# Side-chain changes in a minibinder against riboflavin kinase

Riboflavin kinase is the enzyme that phosphorylates vitamin B2 to make flavin mononucleotide. The site addressed here spanned a largely hydrophobic helix, neighbouring strands and a rim of polar and charged residues.

Target sequence: MTKRQLIVGSETIEAPYPLYLKGEITRGFGRGSRELGVPTANLPQDVADSVASVIDTGVYYGWARACHTDTVYPMVMSYGWNPYYKNEKRSAEVHLINKFPEDFYGEELRVIVLGYIRPELNYSSLDALIKDIMFDIEVSKHSLERENYLKYSKDDFLKN

Starting minibinder, 74 residues: EYPIEQLILVVNFNPGGDLGGIIDELKEEKKKAKNETRKEILHSAIKILSGSKDAEKYRDKFDKAAEKADKEKR

Backbone model:
Amino acid sequence: MTKRQLIVGSETIEAPYPLYLKGEITRGFGRGSRELGVPTANLPQDVADSVASVIDTGVYYGWARACHTDTVYPMVMSYGWNPYYKNEKRSAEVHLINKFPEDFYGEELRVIVLGYIRPELNYSSLDALIKDIMFDIEVSKHSLERENYLKYSKDDFLKN
Amino acid sequence: EYPIEQLILVVNFNPGGDLGGIIDELKEEKKKAKNETRKEILHSAIKILSGSKDAEKYRDKFDKAAEKADKEKR
């Protein structure tokens, strides 16, 4: 089996990146996920639609900030098909890579997408899916530590 | 039996693709489950992952059941 790499993407940022997305968090972290450390937010449909011609479905990485906090987090974004409107509408789900005790429901989320991790895959077992998701998180953290990627954590877009 | 943390991860961050096999696996776990809170968690997860038109309702139900299960573990 081909071993997945922890660092993905070119040394320098290449088109179509950076992609700048913002919108109100339409589904927050949920009370259960907040305690268990899986903070995920859905971006609005119009935001997901806005990049449909620019990127393919798959898993992406970058930086994110919720507007009420000063902290910028590494993130992974699942950009896929809306399960109710398959082949018609995309969806963008962003996971902030850190544990939070607080709910960001209704807050604005600002996201800078900087790279592509992998395509959507078909999974027949939950173990296989979870293993890949956990590895995606590590890929994001490691890929973002590179100088040309790390500097985007200070980008003015994430400040206001 | 899958830990609740893994179920939360999959329900909240799902990179897409065909989930039919995973949904079948969760249905089997639901049949075997004896804990009522666990059954509710699995039922809600199945509804969310299968793209039910009531998915937002089941996301709320999932969150409440997961929180209850976490309290029971304490």

All structures and binding effects were computed, not measured. Each step mutated the template, meaning the best design up to that point, and was compared with it. Mutations always refer to the binder.

## Step 1: p.Tyr2Lys/p.Asp18Thr

Both positions lay in binder loops. Tyr2 rested against target Leu126 and Asp127, while Asp18 made a backbone hydrogen bond with target Asn122. The variant scored far below the template. It could not be placed reliably on the target, so contacts offered no explanation and neither mutation could be singled out.

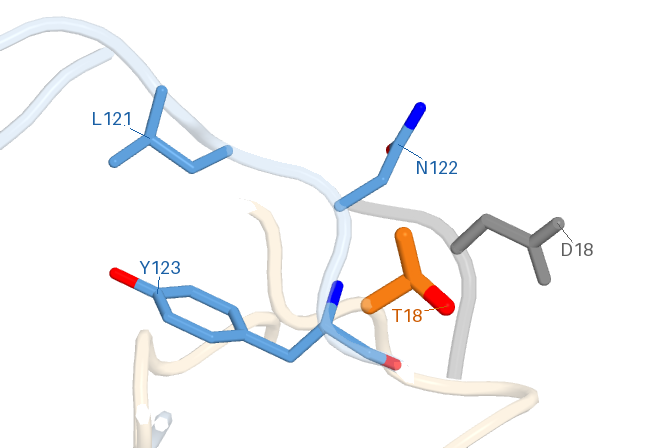
Close-up of p.Asp18Thr, laid onto the earlier pose near target Leu121, Asn122 and Tyr123, with the old side chain gray, the new orange and target residues blue. Each close-up shows one of several predicted models, with close polar atoms joined by dashes; only those that persist from model to model count as bonds in the text.

## Step 2: p.Phe13Tyr/p.Asp63Ser

Binder loop residue Phe13 nestled among target Val76, Ser78, His95 and Ile133; Asp63, in binder helix 4, had no lasting contact. Predicted binding was essentially unchanged, and the template stayed. The tyrosine hydrogen-bonded to target Asp136 but left Ser78, possibly an even trade, while the serine only grazed target Phe29.

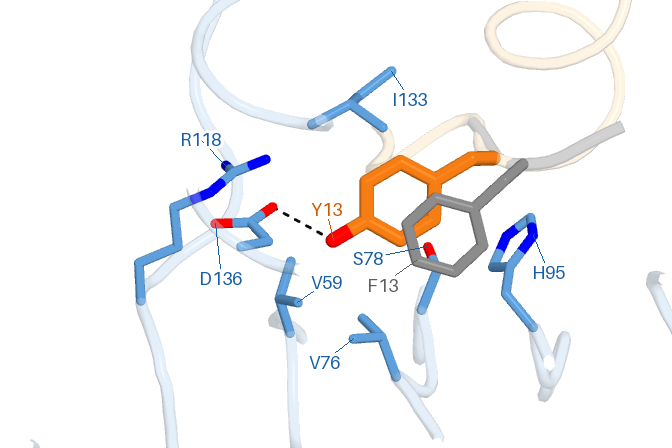
The p.Phe13Tyr mutation among target Val76, His95, Ile133 and Asp136.

## Step 3: p.Ile4Met/p.Leu7Arg

In binder helix 1, Ile4 and Leu7 brushed target Leu36 and Leu126, respectively. Replacing both was predicted to weaken binding. Neither new side chain held a contact, and the binder sat differently. The original hydrophobic pair may have helped position the helix.

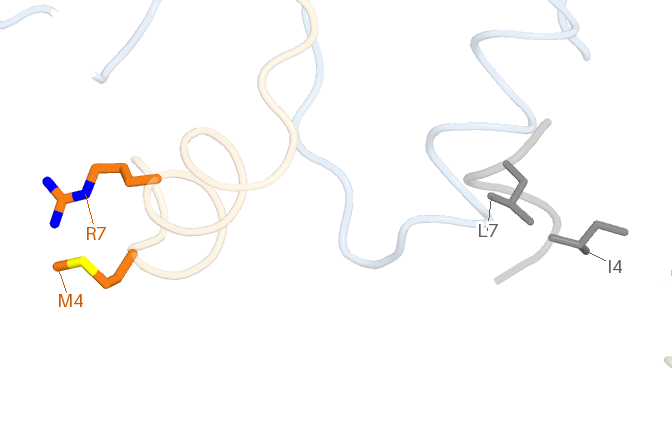
Close-up of p.Ile4Met/p.Leu7Arg, with the old binder laid onto the new pose.

## Step 4: p.Ile22Val

Ile22, in binder helix 2, lay against target Tyr123, Ser125, Leu126 and Leu129. Valine scored above the template and was carried forward. It kept these neighbours except Leu129, while binder Asp18 gained a main-chain hydrogen bond with target Tyr123 and binder Leu19 settled against that same tyrosine. Removing one carbon probably let the adjacent loop fit more closely.

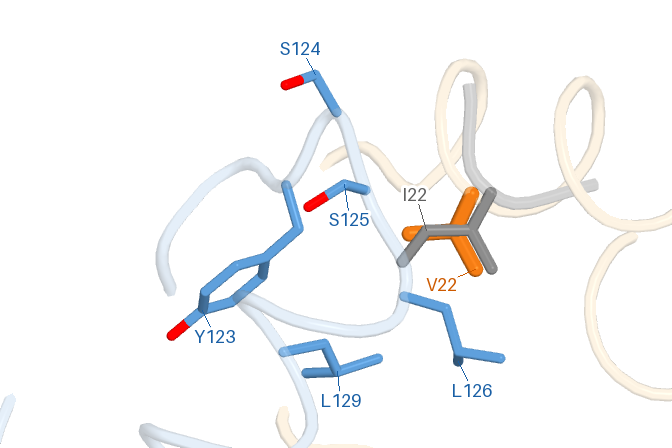
The p.Ile22Val mutation beside target Tyr123, Ser125, Leu126 and Leu129.

## Step 5: p.Tyr2Trp/p.Leu19His

Binder Tyr2 now touched target Leu126, Asp127 and Ile130, and binder Leu19 met target Tyr123. This pair fell below the template. Tryptophan lost the Ile130 contact, histidine found no steady partner, and the bond from binder Asp18 to target Tyr123 disappeared. Either the bulkier ring or the more polar loop residue could have been responsible.

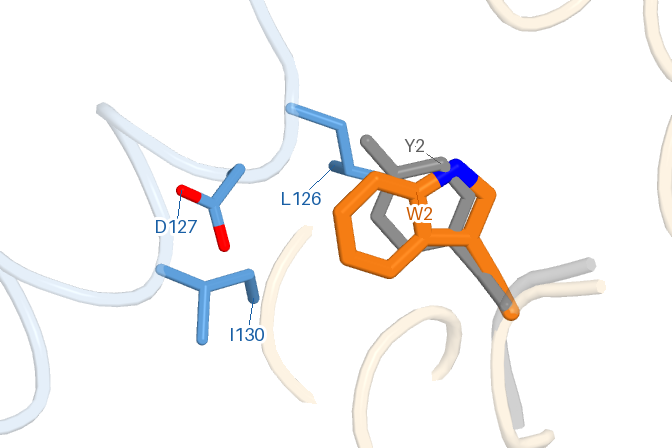
The p.Tyr2Trp mutation with target Leu126, Asp127 and Ile130.

## Step 6: p.Leu7Asn/p.Asn12Ser

Within binder helix 1, Leu7 skimmed target Leu126 and Asn12 made a backbone hydrogen bond with target Thr40. The mutations were predicted to weaken binding greatly. The binder repositioned, with the new asparagine near target Tyr73, Pro74 and Asn98 and the serine in a backbone hydrogen bond with target His95. As in step 3, a polar replacement for Leu7 accompanied a changed pose, suggesting a structural role, though it was never mutated alone.

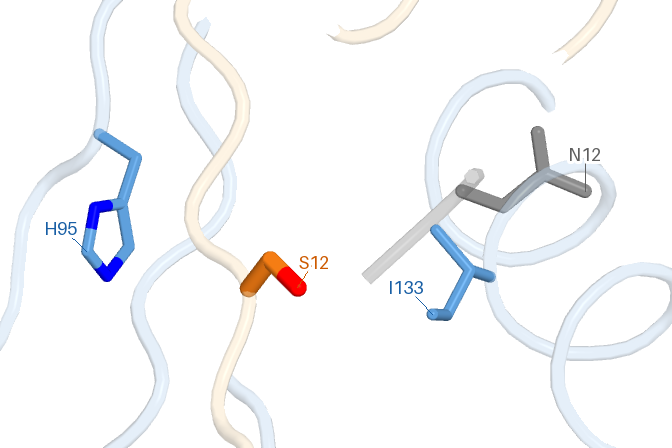
The p.Asn12Ser mutation near target His95 and Ile133, with the old binder laid onto the new pose.

## Step 7: p.Phe13Leu/p.Ala55Tyr

Binder Phe13 contacted target Val76, Met77, Ser78, His95 and Ile133, whereas Ala55 in binder helix 4 had no stable partner. Scoring far above the template, this variant replaced it.

Leucine kept most of the ring's neighbours, reached target Thr40 and made a backbone hydrogen bond with target Ser78. Tyrosine extended the interface to target Asn82 and Tyr84. Binder Glu5 and Ile8 also met target Val38, and binder Asn12 hydrogen-bonded to target Thr40. A better fit against the strands and added loop coverage may both have helped, but their shares were not separated.

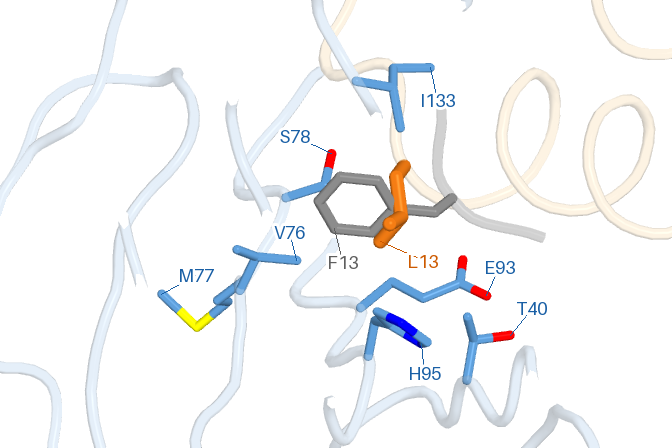
The p.Phe13Leu mutation among target Thr40, Val76, Ser78, His95 and Ile133.

## Step 8: p.Glu25Asp/p.Lys39Arg

Glu25, in binder helix 2, touched target Leu126 and hydrogen-bonded to its backbone; Lys39, in binder helix 3, had no regular contact. The variant scored level with the template and was not kept. Aspartate preserved the bond and arginine stayed off the interface, which probably explained the tolerance.

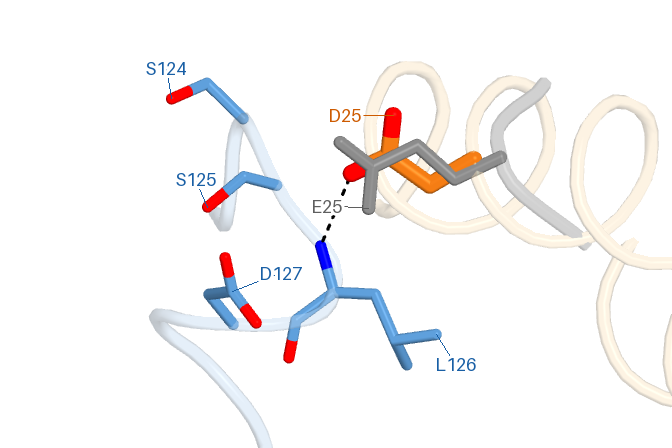
The p.Glu25Asp mutation beside target Ser124 through Asp127.

## Step 9: p.Leu13Pro

Binder Leu13 sat among target Thr40, Val76, Ser78, His95 and Ile133, with its backbone bond to Ser78. Proline was predicted to weaken binding sharply. It touched only target Glu93, and binder Pro15 lost a main-chain bond with target Trp81. Proline restricts the backbone and lacks an amide hydrogen, so it likely distorted this loop.

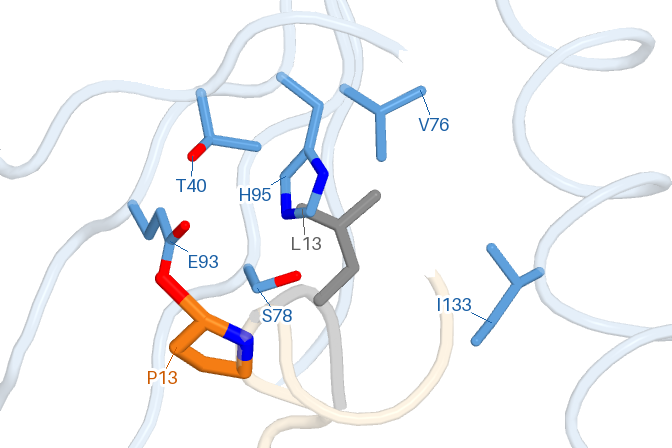
The p.Leu13Pro mutation with target Val76, Ser78, Glu93 and His95.

## Step 10: p.Glu25Asp

Binder Glu25, the partner of the target Leu126 backbone, was now shortened on its own. Predicted binding hardly moved, so the template stood. The hydrogen bond survived again, although binder Leu19 lost touch with target Leu129. Either carboxylate length apparently served.

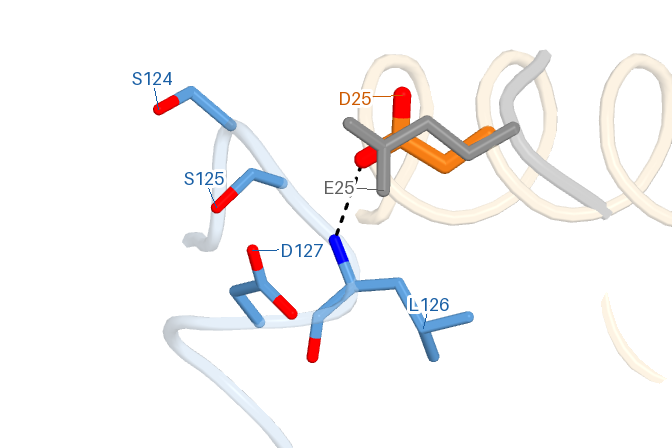
The p.Glu25Asp mutation near target Ser125, Leu126 and Asp127.

## Step 11: p.Tyr2Phe

Binder Tyr2 lay across target Leu126, Asp127 and Ile130 and hydrogen-bonded to Asp127. Without its hydroxyl, the design scored below the template. Phenylalanine retained the neighbours but not the bond, a plausible cause of the drop. The link between binder Pro15 and target Trp81 was lost too.

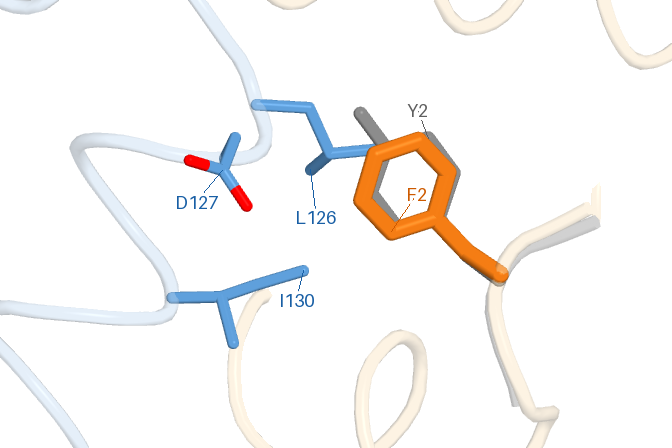
The p.Tyr2Phe mutation against target Leu126, Asp127 and Ile130.

## Step 12: p.Tyr2Phe/p.Glu25Ile

Binder Tyr2 and Glu25 hydrogen-bonded to target Asp127 and the Leu126 backbone, respectively. Together, their replacements were predicted to weaken binding severely. Phenylalanine met only target Leu126, and isoleucine scarcely reached target Ser124 through Leu126. The loss exceeded that of p.Tyr2Phe alone, suggesting that the carboxylate mattered: exposed backbone amides at the start of a helix suit an acceptor, which isoleucine's side chain lacks.

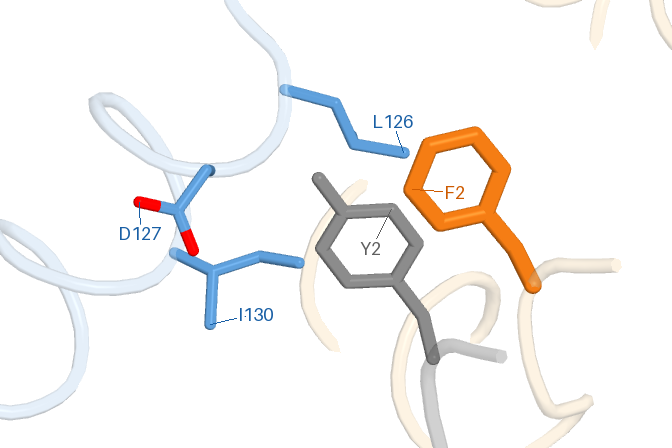
Close-up of p.Tyr2Phe in the double mutant, with target Leu126, Asp127 and Ile130.

## Step 13: p.Lys53Arg/p.Glu56Asp

Binder loop residue Lys53 leaned on target Tyr84, and Glu56 in binder helix 4 lightly touched target Arg27 and Tyr85. The result was comparable to the template, which remained. Arginine kept the Tyr84 contact and aspartate hydrogen-bonded to target Tyr85. Both charges were conserved, and a bond competing with water may have added little.

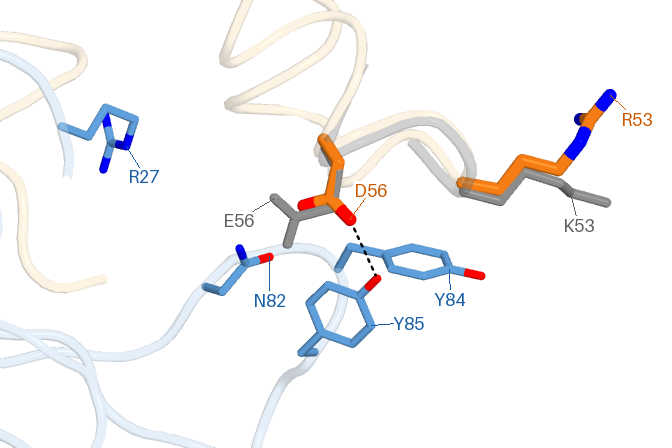
The p.Lys53Arg/p.Glu56Asp pair near target Arg27, Asn82, Tyr84 and Tyr85.

## Step 14: p.Lys73Met

At the end of binder helix 4, Lys73 rested on target Leu36. Methionine made no appreciable difference to predicted binding and was not adopted. It touched target Glu35 as well as Leu36, perhaps doing much what lysine's hydrocarbon stem had done.

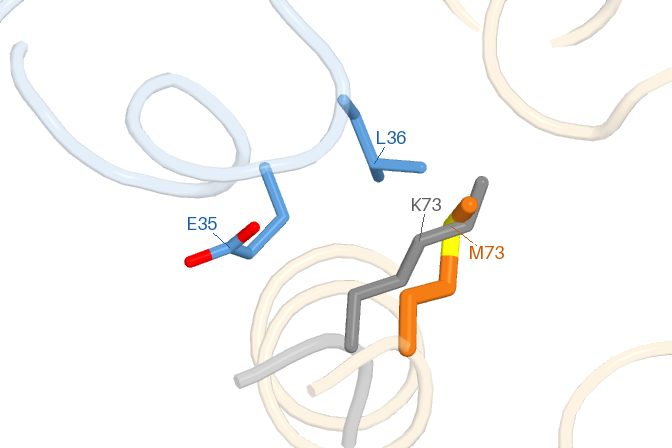
The p.Lys73Met mutation beside target Glu35 and Leu36.

## Step 15: p.Val10Tyr

Val10, in binder helix 1, fitted against target Leu126, Leu129 and Ile130. Tyrosine put the design far below the template. It exchanged target Ile130 for Ile133, while binder Pro15 and Leu19 lost their links to target Trp81 and Leu129, respectively. The large, polar-tipped ring probably crowded this hydrophobic patch and displaced the following binder loop.

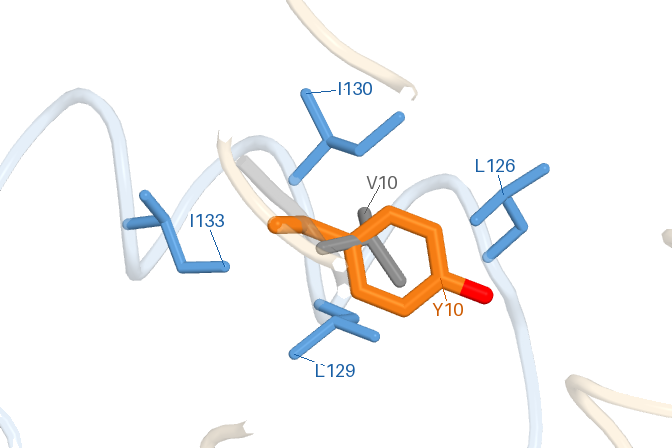
The p.Val10Tyr mutation among target Leu126, Leu129, Ile130 and Ile133.

## Step 16: p.Glu25Asp/p.Asp70Ala

Binder Glu25 engaged the target Leu126 backbone. Asp70, in binder helix 4, touched target Gly32, Glu35 and Leu36, hydrogen-bonding to the backbone of Glu35 and Leu36. The pair was predicted to strengthen binding and became the template.

Aspartate kept the Leu126 bond, alanine touched only target Leu36, and binder Arg74 gained a salt bridge with target Glu35. Since p.Glu25Asp alone had been neutral, p.Asp70Ala was the likely contributor. Removing a negative charge beside target Glu35 may have outweighed the lost hydrogen bonds.

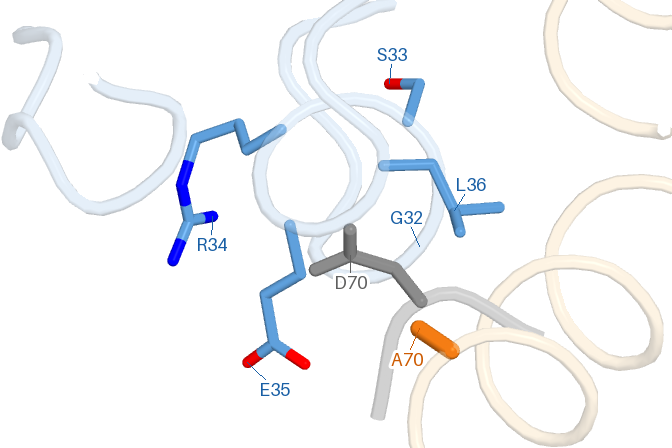
The p.Asp70Ala mutation alongside target Gly32 through Leu36.

## Step 17: p.Asn14Glu/p.Leu19Ala

In the binder loop after helix 1, Asn14 grazed target Ser78 and Leu129, and Leu19 lay on target Tyr123. The double mutant scored below the template. Glutamate contacted target Leu129, alanine had no persistent partner, and binder Pro15 left target Gly58 and Val59. Placing charge beside a leucine or giving up hydrophobic contact could each have been costly.

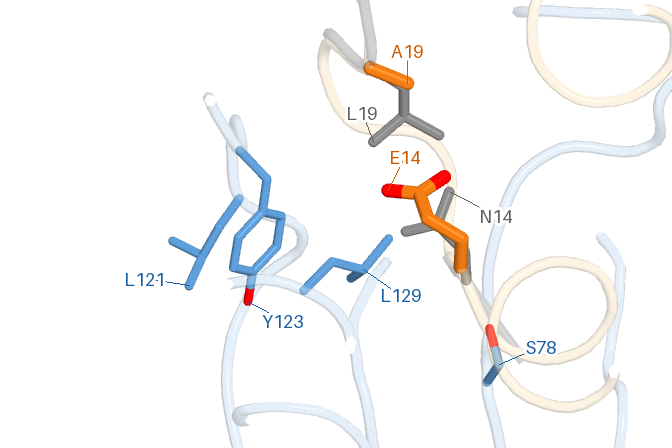
The p.Asn14Glu/p.Leu19Ala pair with target Ser78, Leu121, Tyr123 and Leu129.

## Step 18: p.Ile48Phe

Ile48, in binder helix 3, only just reached target Pro83. Weaker binding was predicted with phenylalanine. The ring met Pro83 more fully and binder Arg59 gained a salt bridge with target Glu93, although binder Glu5 left target Val38. These contacts did not readily explain the decline.

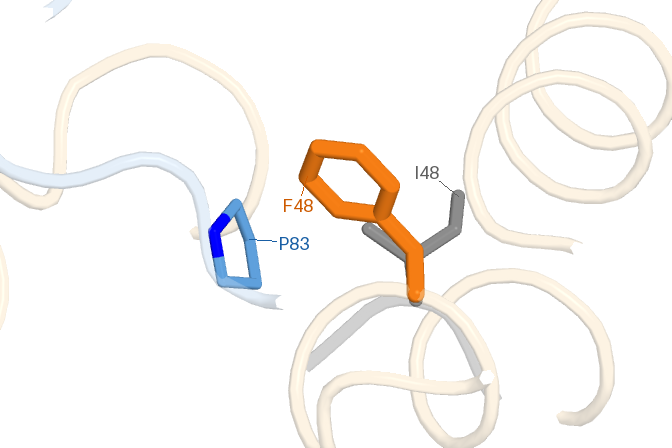
The p.Ile48Phe mutation next to target Pro83.

## Step 19: p.Glu56His

Glu56, in binder helix 4, formed a salt bridge with target Arg27 in this template. Histidine scored about the same and was not retained. It merely brushed target Tyr84 and Tyr85. The bridge may have been dispensable because binder Asp60 and Asp63 also paired with target Arg27.

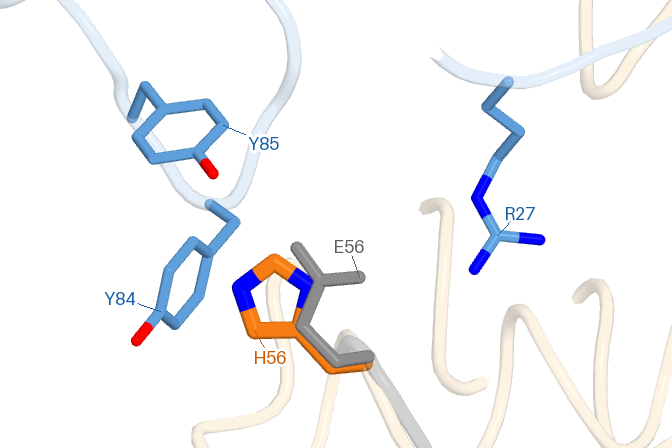
The p.Glu56His mutation near target Arg27, Tyr84 and Tyr85.

## The resulting design

The best design came from step 16 and carried p.Phe13Leu/p.Ile22Val/p.Glu25Asp/p.Ala55Tyr/p.Asp70Ala. It scored far above the start, with a confidently predicted interface.

Final sequence: EYPIEQLILVVNLNPGGDLGGVIDDLKEEKKKAKNETRKEILHSAIKILSGSKDYEKYRDKFDKAAEKAAKEKR

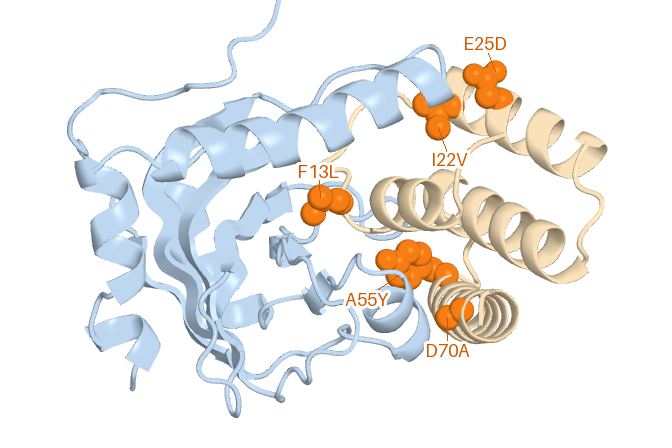
The whole final complex, with the target pale blue, the binder pale orange and side chains that differ from the start as orange spheres.

## What this target wants from a binder

The predictions favored compact hydrophobic side chains at the centre of the interface: binder Val10 and Val22 against the helix around target Leu126 and Leu129, and binder Leu13 against target Val76, Ser78 and His95. The leucine's gain came jointly with binder Tyr55, which covered target Asn82 and Tyr84. Binder Leu7 and Leu19 seemed worth keeping, though the evidence came only from paired mutations.

Around that centre, the predictions favored tyrosine at binder position 2 beside target Asp127, either carboxylate at position 25 for the target Leu126 backbone, and probably a small neutral residue at position 70 near target Glu35. Binder positions 39, 53, 56, 63 and 73 tolerated the changes tried.

They disfavored proline at binder position 13, the aromatic replacements at 10 and 48, and the removal of hydrogen-bonding groups facing the start of the target helix. Added contacts alone did not ensure stronger predicted binding, and a smaller side chain sometimes appeared to let the rest of the binder fit better.